Nanobody mutations against a DUF982 protein

The target is a DUF982 domain-containing protein from the Rhizobium/Agrobacterium group. The site spans strand and loop residues and part of a helix, mixing hydrophobic side chains with charged and polar ones.

Target sequence: MLTLRWDKPVRAGGHLIFGPLEAHNFMISDWPHLKDRDFAIAENAILAALDGRQSPDEAREKFEAALKSAQLN

Starting nanobody sequence: EVQLLESGGGEVQPGGSLRLSCAASGFTISKYVLSWYRQAPGKQREWVSTINPGGNTFFAESVKGRFTISRDNAKNTLYLQMSSLRAEDTAVYYCAAEEVEDRGSYFRILSPYQYWGQGTLVTVKP

Structure prediction before any mutation:
């Protein structure tokens, strides 16, 4: 019923991402081929947030770092 | 012509309430991501709140629990209900609209930073 959200919209490569599930889907579908360490950190944090093991806002911070590293911000 | 026009600003005592309106003309808001931003004197513009086409709402930590955002598609108007106002909420408040495409999983921005209002001043007295 409730969709997991983080506390602000994230701009990613011409898209708006409102929570960990959306970010997960974006990382699968629209991420560049080269995936660096920040990508892996973000993926783990996003999956942890979807499992309820980590806050969505902490996952947002990791996702934003990965976007910056990939020049998608 | 396309226009966003904010209203409802004014002076209020600490702890008071105000409702801001943002009337859109020249386009239909229903498929837009709608946001409020604010800019205090001498500071950078900061994001306050967003509502997406699905009706989901988002708030900056500094206003969470005190502000609510809504829209009335029939009146083509975005609202920000502010309560428990504090001196640090003093700012010019701007509404913004960006057209998006719903891709099922997330939204694609069709026109980034597309429309902005001129702003309405909110002053919370010391």

All structures and binding outcomes here are computer predictions, not measurements. Residues are numbered sequentially along each chain, not by an antibody scheme. Each step mutates the running best nanobody, initially the starting design.

What does Phe107→Tyr do in CDR3, where phenylalanine lies against target Phe18 and shares a backbone hydrogen bond with target Leu16? Predicted binding is about the same, so Phe107 stays. Tyrosine keeps the backbone bond but leaves Phe18, while the binder's CDR2 contacts rearrange and its Thr50 reaches that ring, perhaps compensating.

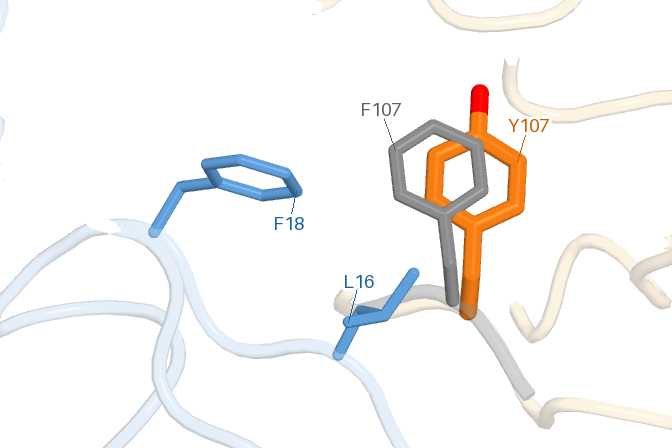
Phe107→Tyr beside target Leu16 and Phe18, with the old side chain gray, the new one orange and target residues blue. These views use one predicted model apiece and draw its polar contacts as dashes; the text counts only contacts that most of the models share.

How does Asn56→Asp fare in CDR2, where asparagine touches and hydrogen-bonds to target Arg5? It is predicted to boost binding and joins the running best. Aspartate forms a salt bridge with Arg5, so the gain probably comes from adding a complementary charge with little change in size.

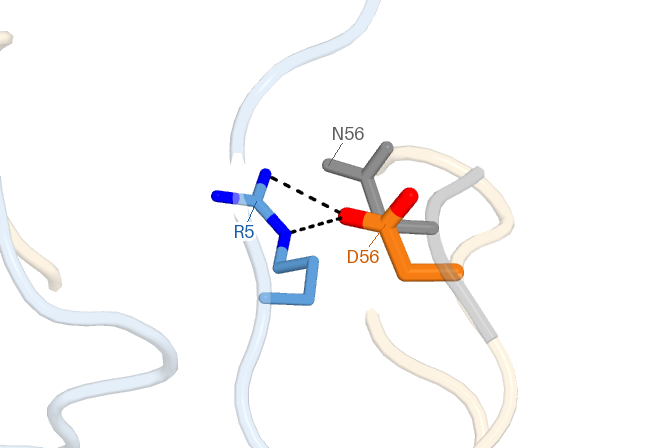
Asn56→Asp beside target Arg5.

What about Phe59→Trp, at a CDR2 position that only grazes target Asp7? The mutation is expected to reduce affinity and is dropped. Tryptophan makes the same marginal contact, so the contacts do not explain the loss.

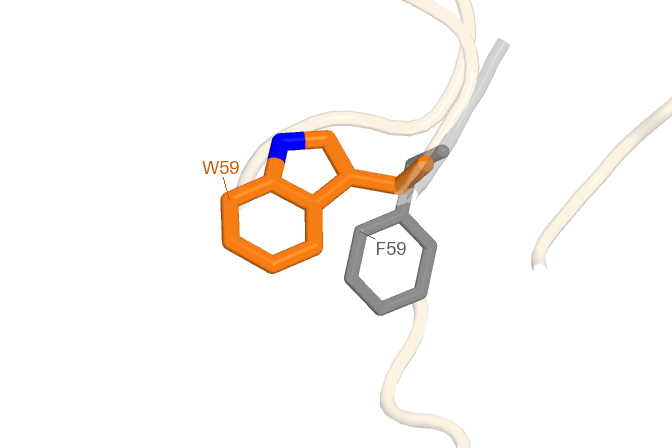
Phe59→Trp, with no target residue near enough to draw.

What follows from Arg108→Asn in CDR3, where arginine rests against target His15? It is predicted to diminish binding sharply, and Arg108 stays. The variant has no reliable modelled placement. Asparagine may be too short to cover the histidine ring, though the lost charge could also matter.

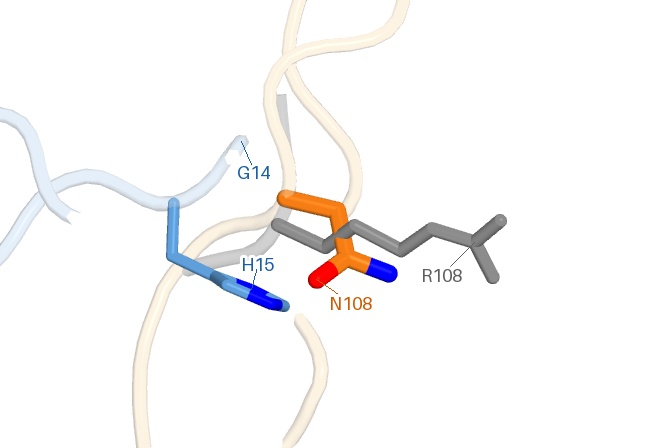
Arg108→Asn near target Gly14 and His15.

How does Tyr113→Phe play out in CDR3, where tyrosine leans on target Arg11 and hydrogen-bonds to it? Expected affinity hardly moves, and Tyr113 is retained. Phenylalanine keeps the packing without the hydrogen bond, suggesting that the hydroxyl adds little.

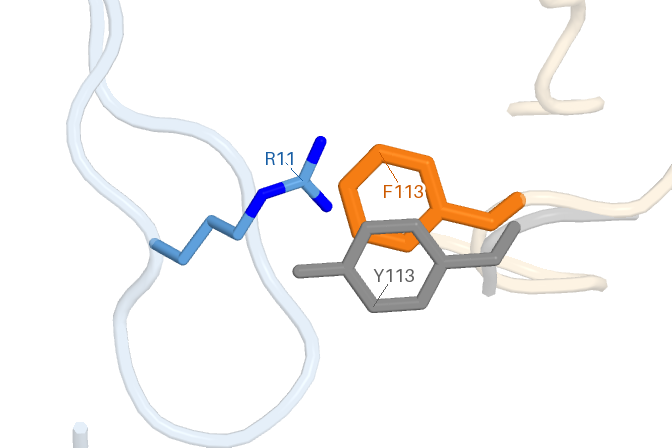
Tyr113→Phe beside target Arg11.

What comes of Asp102→Tyr, at a CDR3 position with no consistent target contact? It is expected to enhance affinity and is carried forward. Tyrosine only brushes target Glu22, hardly enough to explain the gain. Removing a negative charge near that glutamate may ease repulsion.

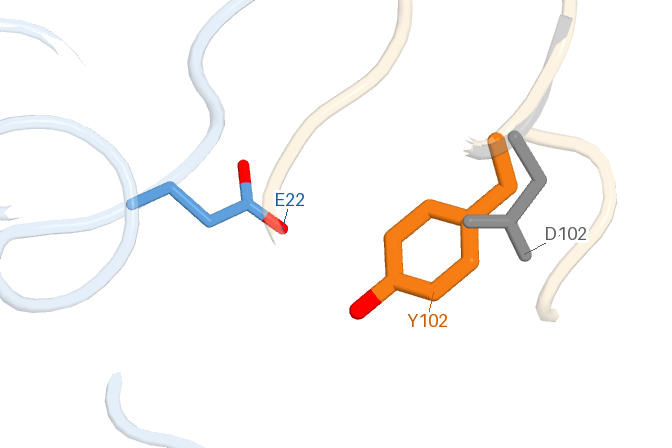
Asp102→Tyr near target Glu22.

What happens with Tyr106→Asp, where the CDR3 tyrosine nestles among target His15, Ile17, Glu22, Asn25 and Phe26 and hydrogen-bonds to target Asp30? This step is predicted to diminish binding greatly and is discarded. No dependable bound arrangement emerges. Aspartate probably leaves the ring's space unfilled while bringing negative charge toward acidic target residues.

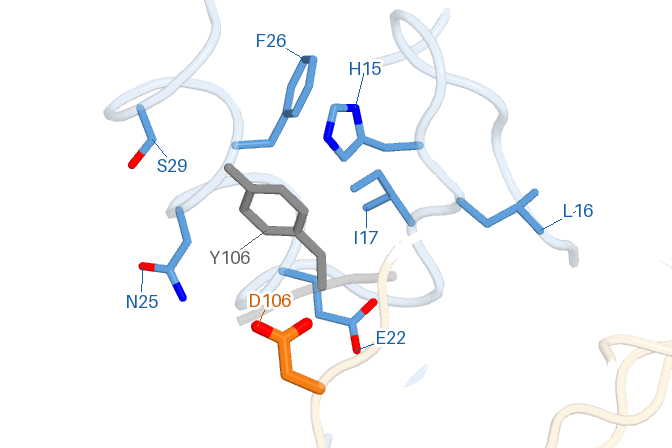
Tyr106→Asp overlaid on the earlier design's pose, with target His15, Leu16, Ile17, Glu22, Asn25, Phe26 and Ser29.

And Ile109→Ser, where the CDR3 isoleucine contacts target Gly14, His15 and Leu16 and forms a backbone hydrogen bond with Gly14? It is expected to reduce affinity steeply, so Ile109 stays. The variant's position on the target is uncertain, but small, polar serine likely cannot replace the hydrophobic packing.

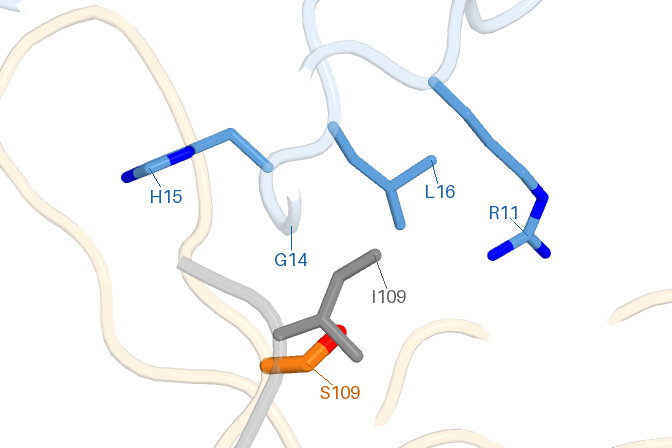
Ile109→Ser overlaid on the earlier design's pose, with target Arg11, Gly14, His15 and Leu16.

What does Tyr113→Phe do in the present running best, where the tyrosine no longer holds a steady target contact? Predicted binding is essentially unchanged, and the mutation is left out. Phenylalanine makes no lasting contact either, consistent with a peripheral position.

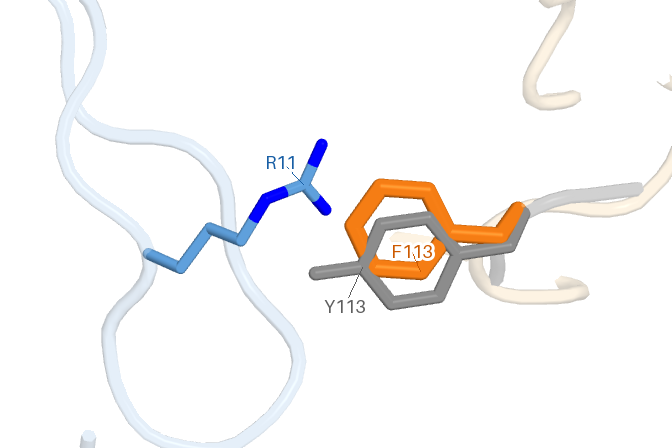
Tyr113→Phe with target Arg11.

How does Ile109→Gln fare, replacing the isoleucine that lies along target Gly14, His15 and Leu16? It is predicted to diminish binding severely and is set aside. The complex cannot be modelled with confidence. Glutamine is much longer than serine, so their shared result suggests a need for hydrophobic character.

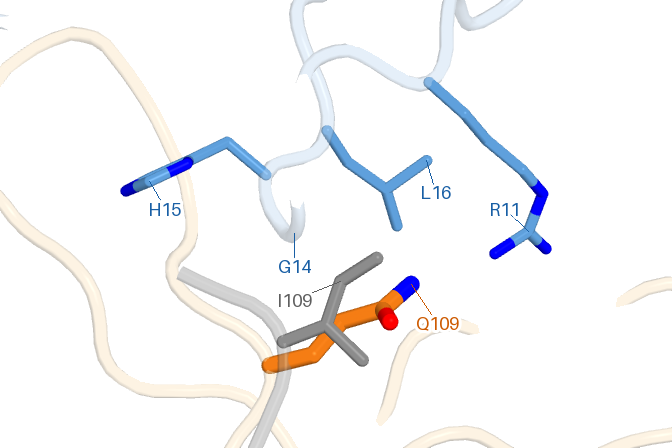
Ile109→Gln overlaid on the earlier design's pose, with target Arg11, Gly14, His15 and Leu16.

What is the effect of Asn52→Glu in CDR2, where asparagine sits against target Phe18? The mutation is expected to reduce affinity greatly, so Asn52 remains. There is no trustworthy pose to inspect, but a longer, charged side chain may be hard to accommodate beside an aromatic ring.

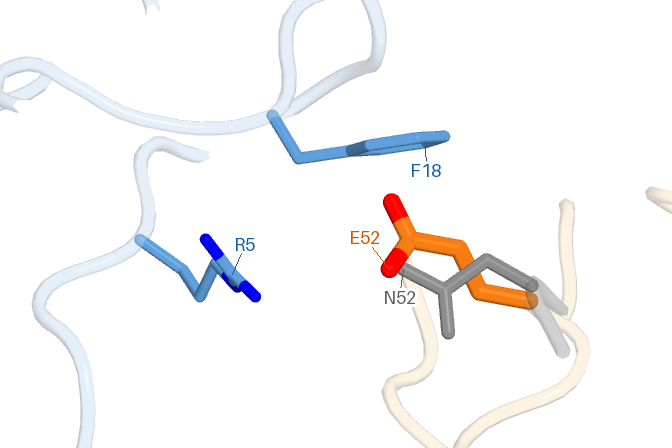
Asn52→Glu overlaid on the earlier design's pose, with target Arg5 and Phe18.

What about Glu98→Asp, shortening the CDR3 residue that forms a salt bridge with target Arg11? It is predicted to diminish binding and is not kept. Aspartate preserves the bridge and touches target Leu16, while binder Gln114 now meets Arg11. These contacts do not explain the loss, though glutamate's reach may allow better bridge geometry.

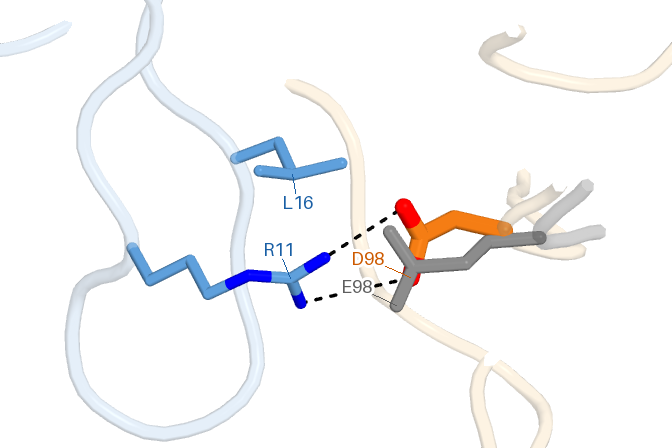
Glu98→Asp with target Arg11 and Leu16.

Where does Ser105→Gly lead, given that this CDR3 serine rests on Asn25 of the target helix? It is predicted to boost binding strongly and enters the running best. Glycine only skims target Glu22 and Asn25, but binder Tyr106 gains contact with target Ser29, and binder Phe107 with target Leu16. Removing the side chain probably gives the loop room or flexibility to seat these rings.

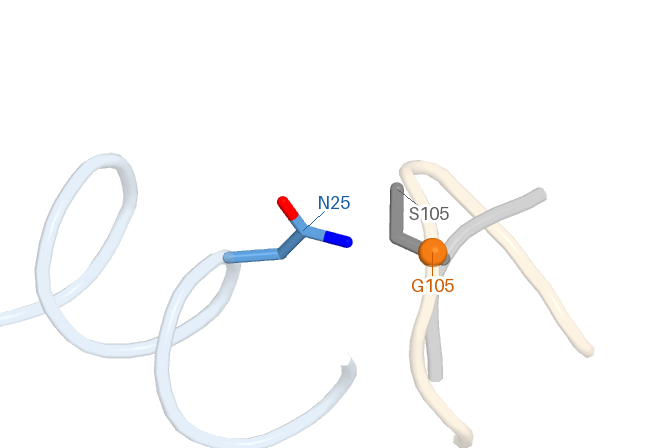
Ser105→Gly beside target Asn25.

What happens with Asp56→Tyr, where aspartate lies against target Arg5 in a salt bridge? This step is expected to reduce affinity sharply, and Asp56 stays. Tyrosine still touches Arg5 but loses the bridge. The binder's newly gained Tyr106 and Phe107 contacts also vanish, as does its Ile109 backbone bond to target Gly14. Lost charge pairing is the likely cause, perhaps compounded by bulk that shifts the binder.

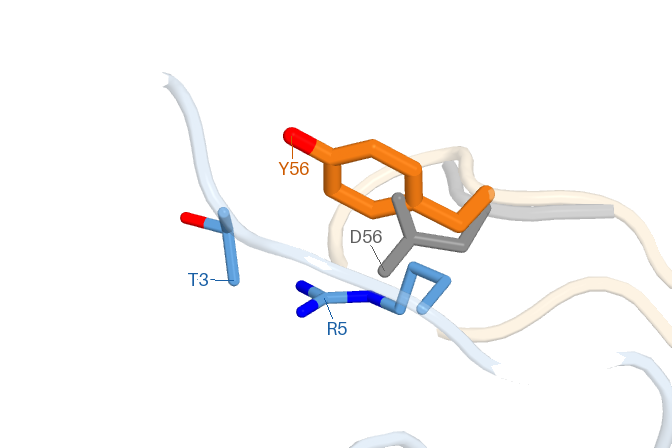
Asp56→Tyr with target Thr3 and Arg5.

How does Tyr106→Phe turn out, where tyrosine sits between the target's strand and helix and hydrogen-bonds to target Asp30? Predicted binding holds about level, and the running best keeps Tyr106. Phenylalanine loses the Asp30 bond and the target Ser29 contact but retains the ring's other packing, while neighbouring CDR3 contacts shift. The ring appears to matter more than its hydroxyl.

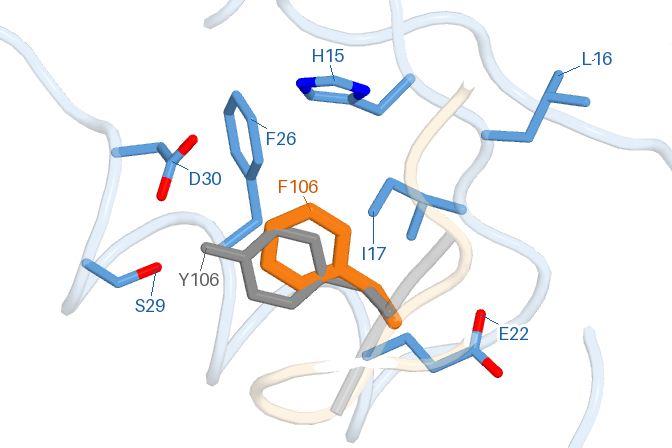
Tyr106→Phe among target His15, Leu16, Ile17, Glu22, Phe26, Ser29 and Asp30.

And Tyr106→Glu, replacing that same ring and its bond to target Asp30? It is predicted to diminish binding heavily and is dropped. Glutamate touches target His15, Asn25 and Phe26, hydrogen-bonding to His15 and the Phe26 backbone. However, it loses target Ile17, Glu22 and Ser29 and sits close to the like-charged Asp30. As with aspartate, lost packing and repulsion probably dominate.

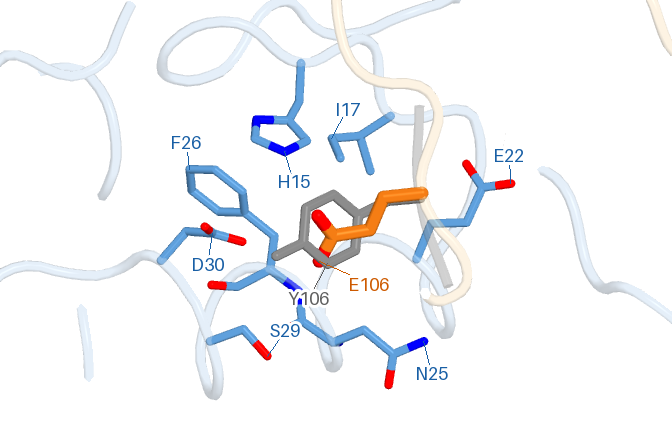
Tyr106→Glu among target His15, Ile17, Glu22, Asn25, Phe26, Ser29 and Asp30.

What does Gly105→Ala do, where glycine lightly brushes target Glu22 and Asn25? The added methyl is expected to reduce affinity greatly, so Gly105 stays. Alanine rests on Asn25 as serine did, while binder Tyr106 loses target Ser29 and binder Phe107 loses its packing with target Leu16. Even a small side chain seems to hinder the loop's fit.

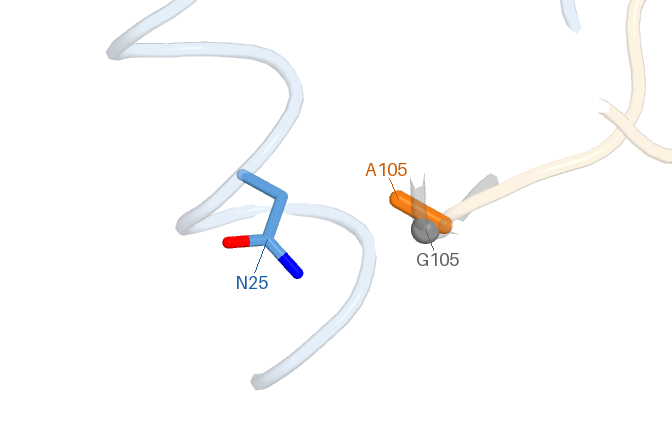
Gly105→Ala beside target Asn25.

What comes of Ile109→Leu, where isoleucine covers target Gly14, His15 and Leu16 and bonds to the Gly14 backbone? It is predicted to diminish binding and is not adopted. Leucine touches the same residues, but its backbone hydrogen bond moves to His15, and binder Tyr106 and Phe107 lose some packing. The loss is milder than with the polar replacements, suggesting that hydrophobicity helps and isoleucine's branching fits better.

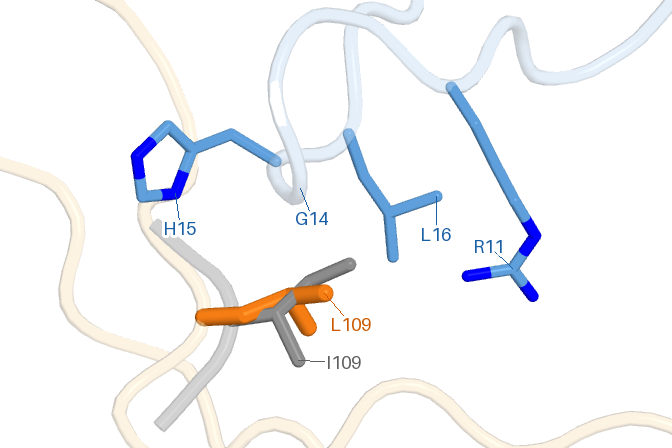
Ile109→Leu with target Arg11, Gly14, His15 and Leu16.

Which design is best overall? It carries Asn56→Asp + Asp102→Tyr + Ser105→Gly, a combination expected to enhance affinity greatly over the start.

Final sequence: EVQLLESGGGEVQPGGSLRLSCAASGFTISKYVLSWYRQAPGKQREWVSTINPGGDTFFAESVKGRFTISRDNAKNTLYLQMSSLRAEDTAVYYCAAEEVEYRGGYFRILSPYQYWGQGTLVTVKP

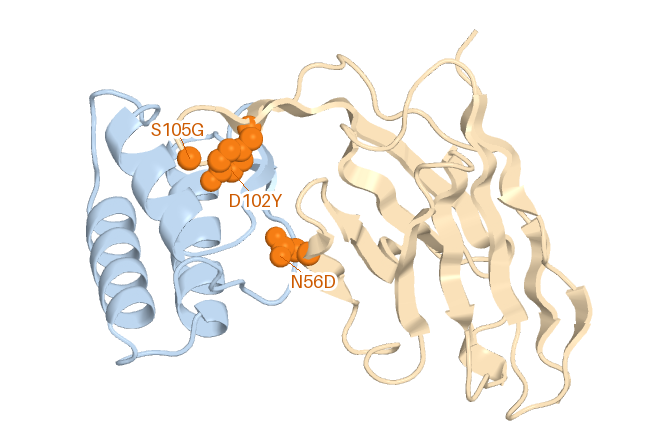
The whole final complex, with the target pale blue, the binder pale orange and side chains that differ from the start as orange spheres.

What does this target want from a binder? The predictions favor a CDR3 that hydrogen-bonds to the backbone of target Gly14 and Leu16 while setting an aromatic ring between strand and helix. On the binder, that means glycine at 105, tyrosine or phenylalanine at 106 and 107, arginine at 108 and isoleucine at 109. They also favor acids facing the target's arginines, binder Asp56 for Arg5 and binder Glu98 for Arg11, and tyrosine over aspartate at binder position 102. Binder Asn52 meets target Phe18, and binder Val33, Trp47, Thr50 and Phe58 supply further packing that these steps do not test.

The predictions argue against binder mutations that put an acid at 106, glutamate at 52, a polar residue or leucine at 109, or even a small side chain at 105. They likewise disfavor tyrosine at 56, tryptophan at 59, aspartate at 98 and asparagine at 108.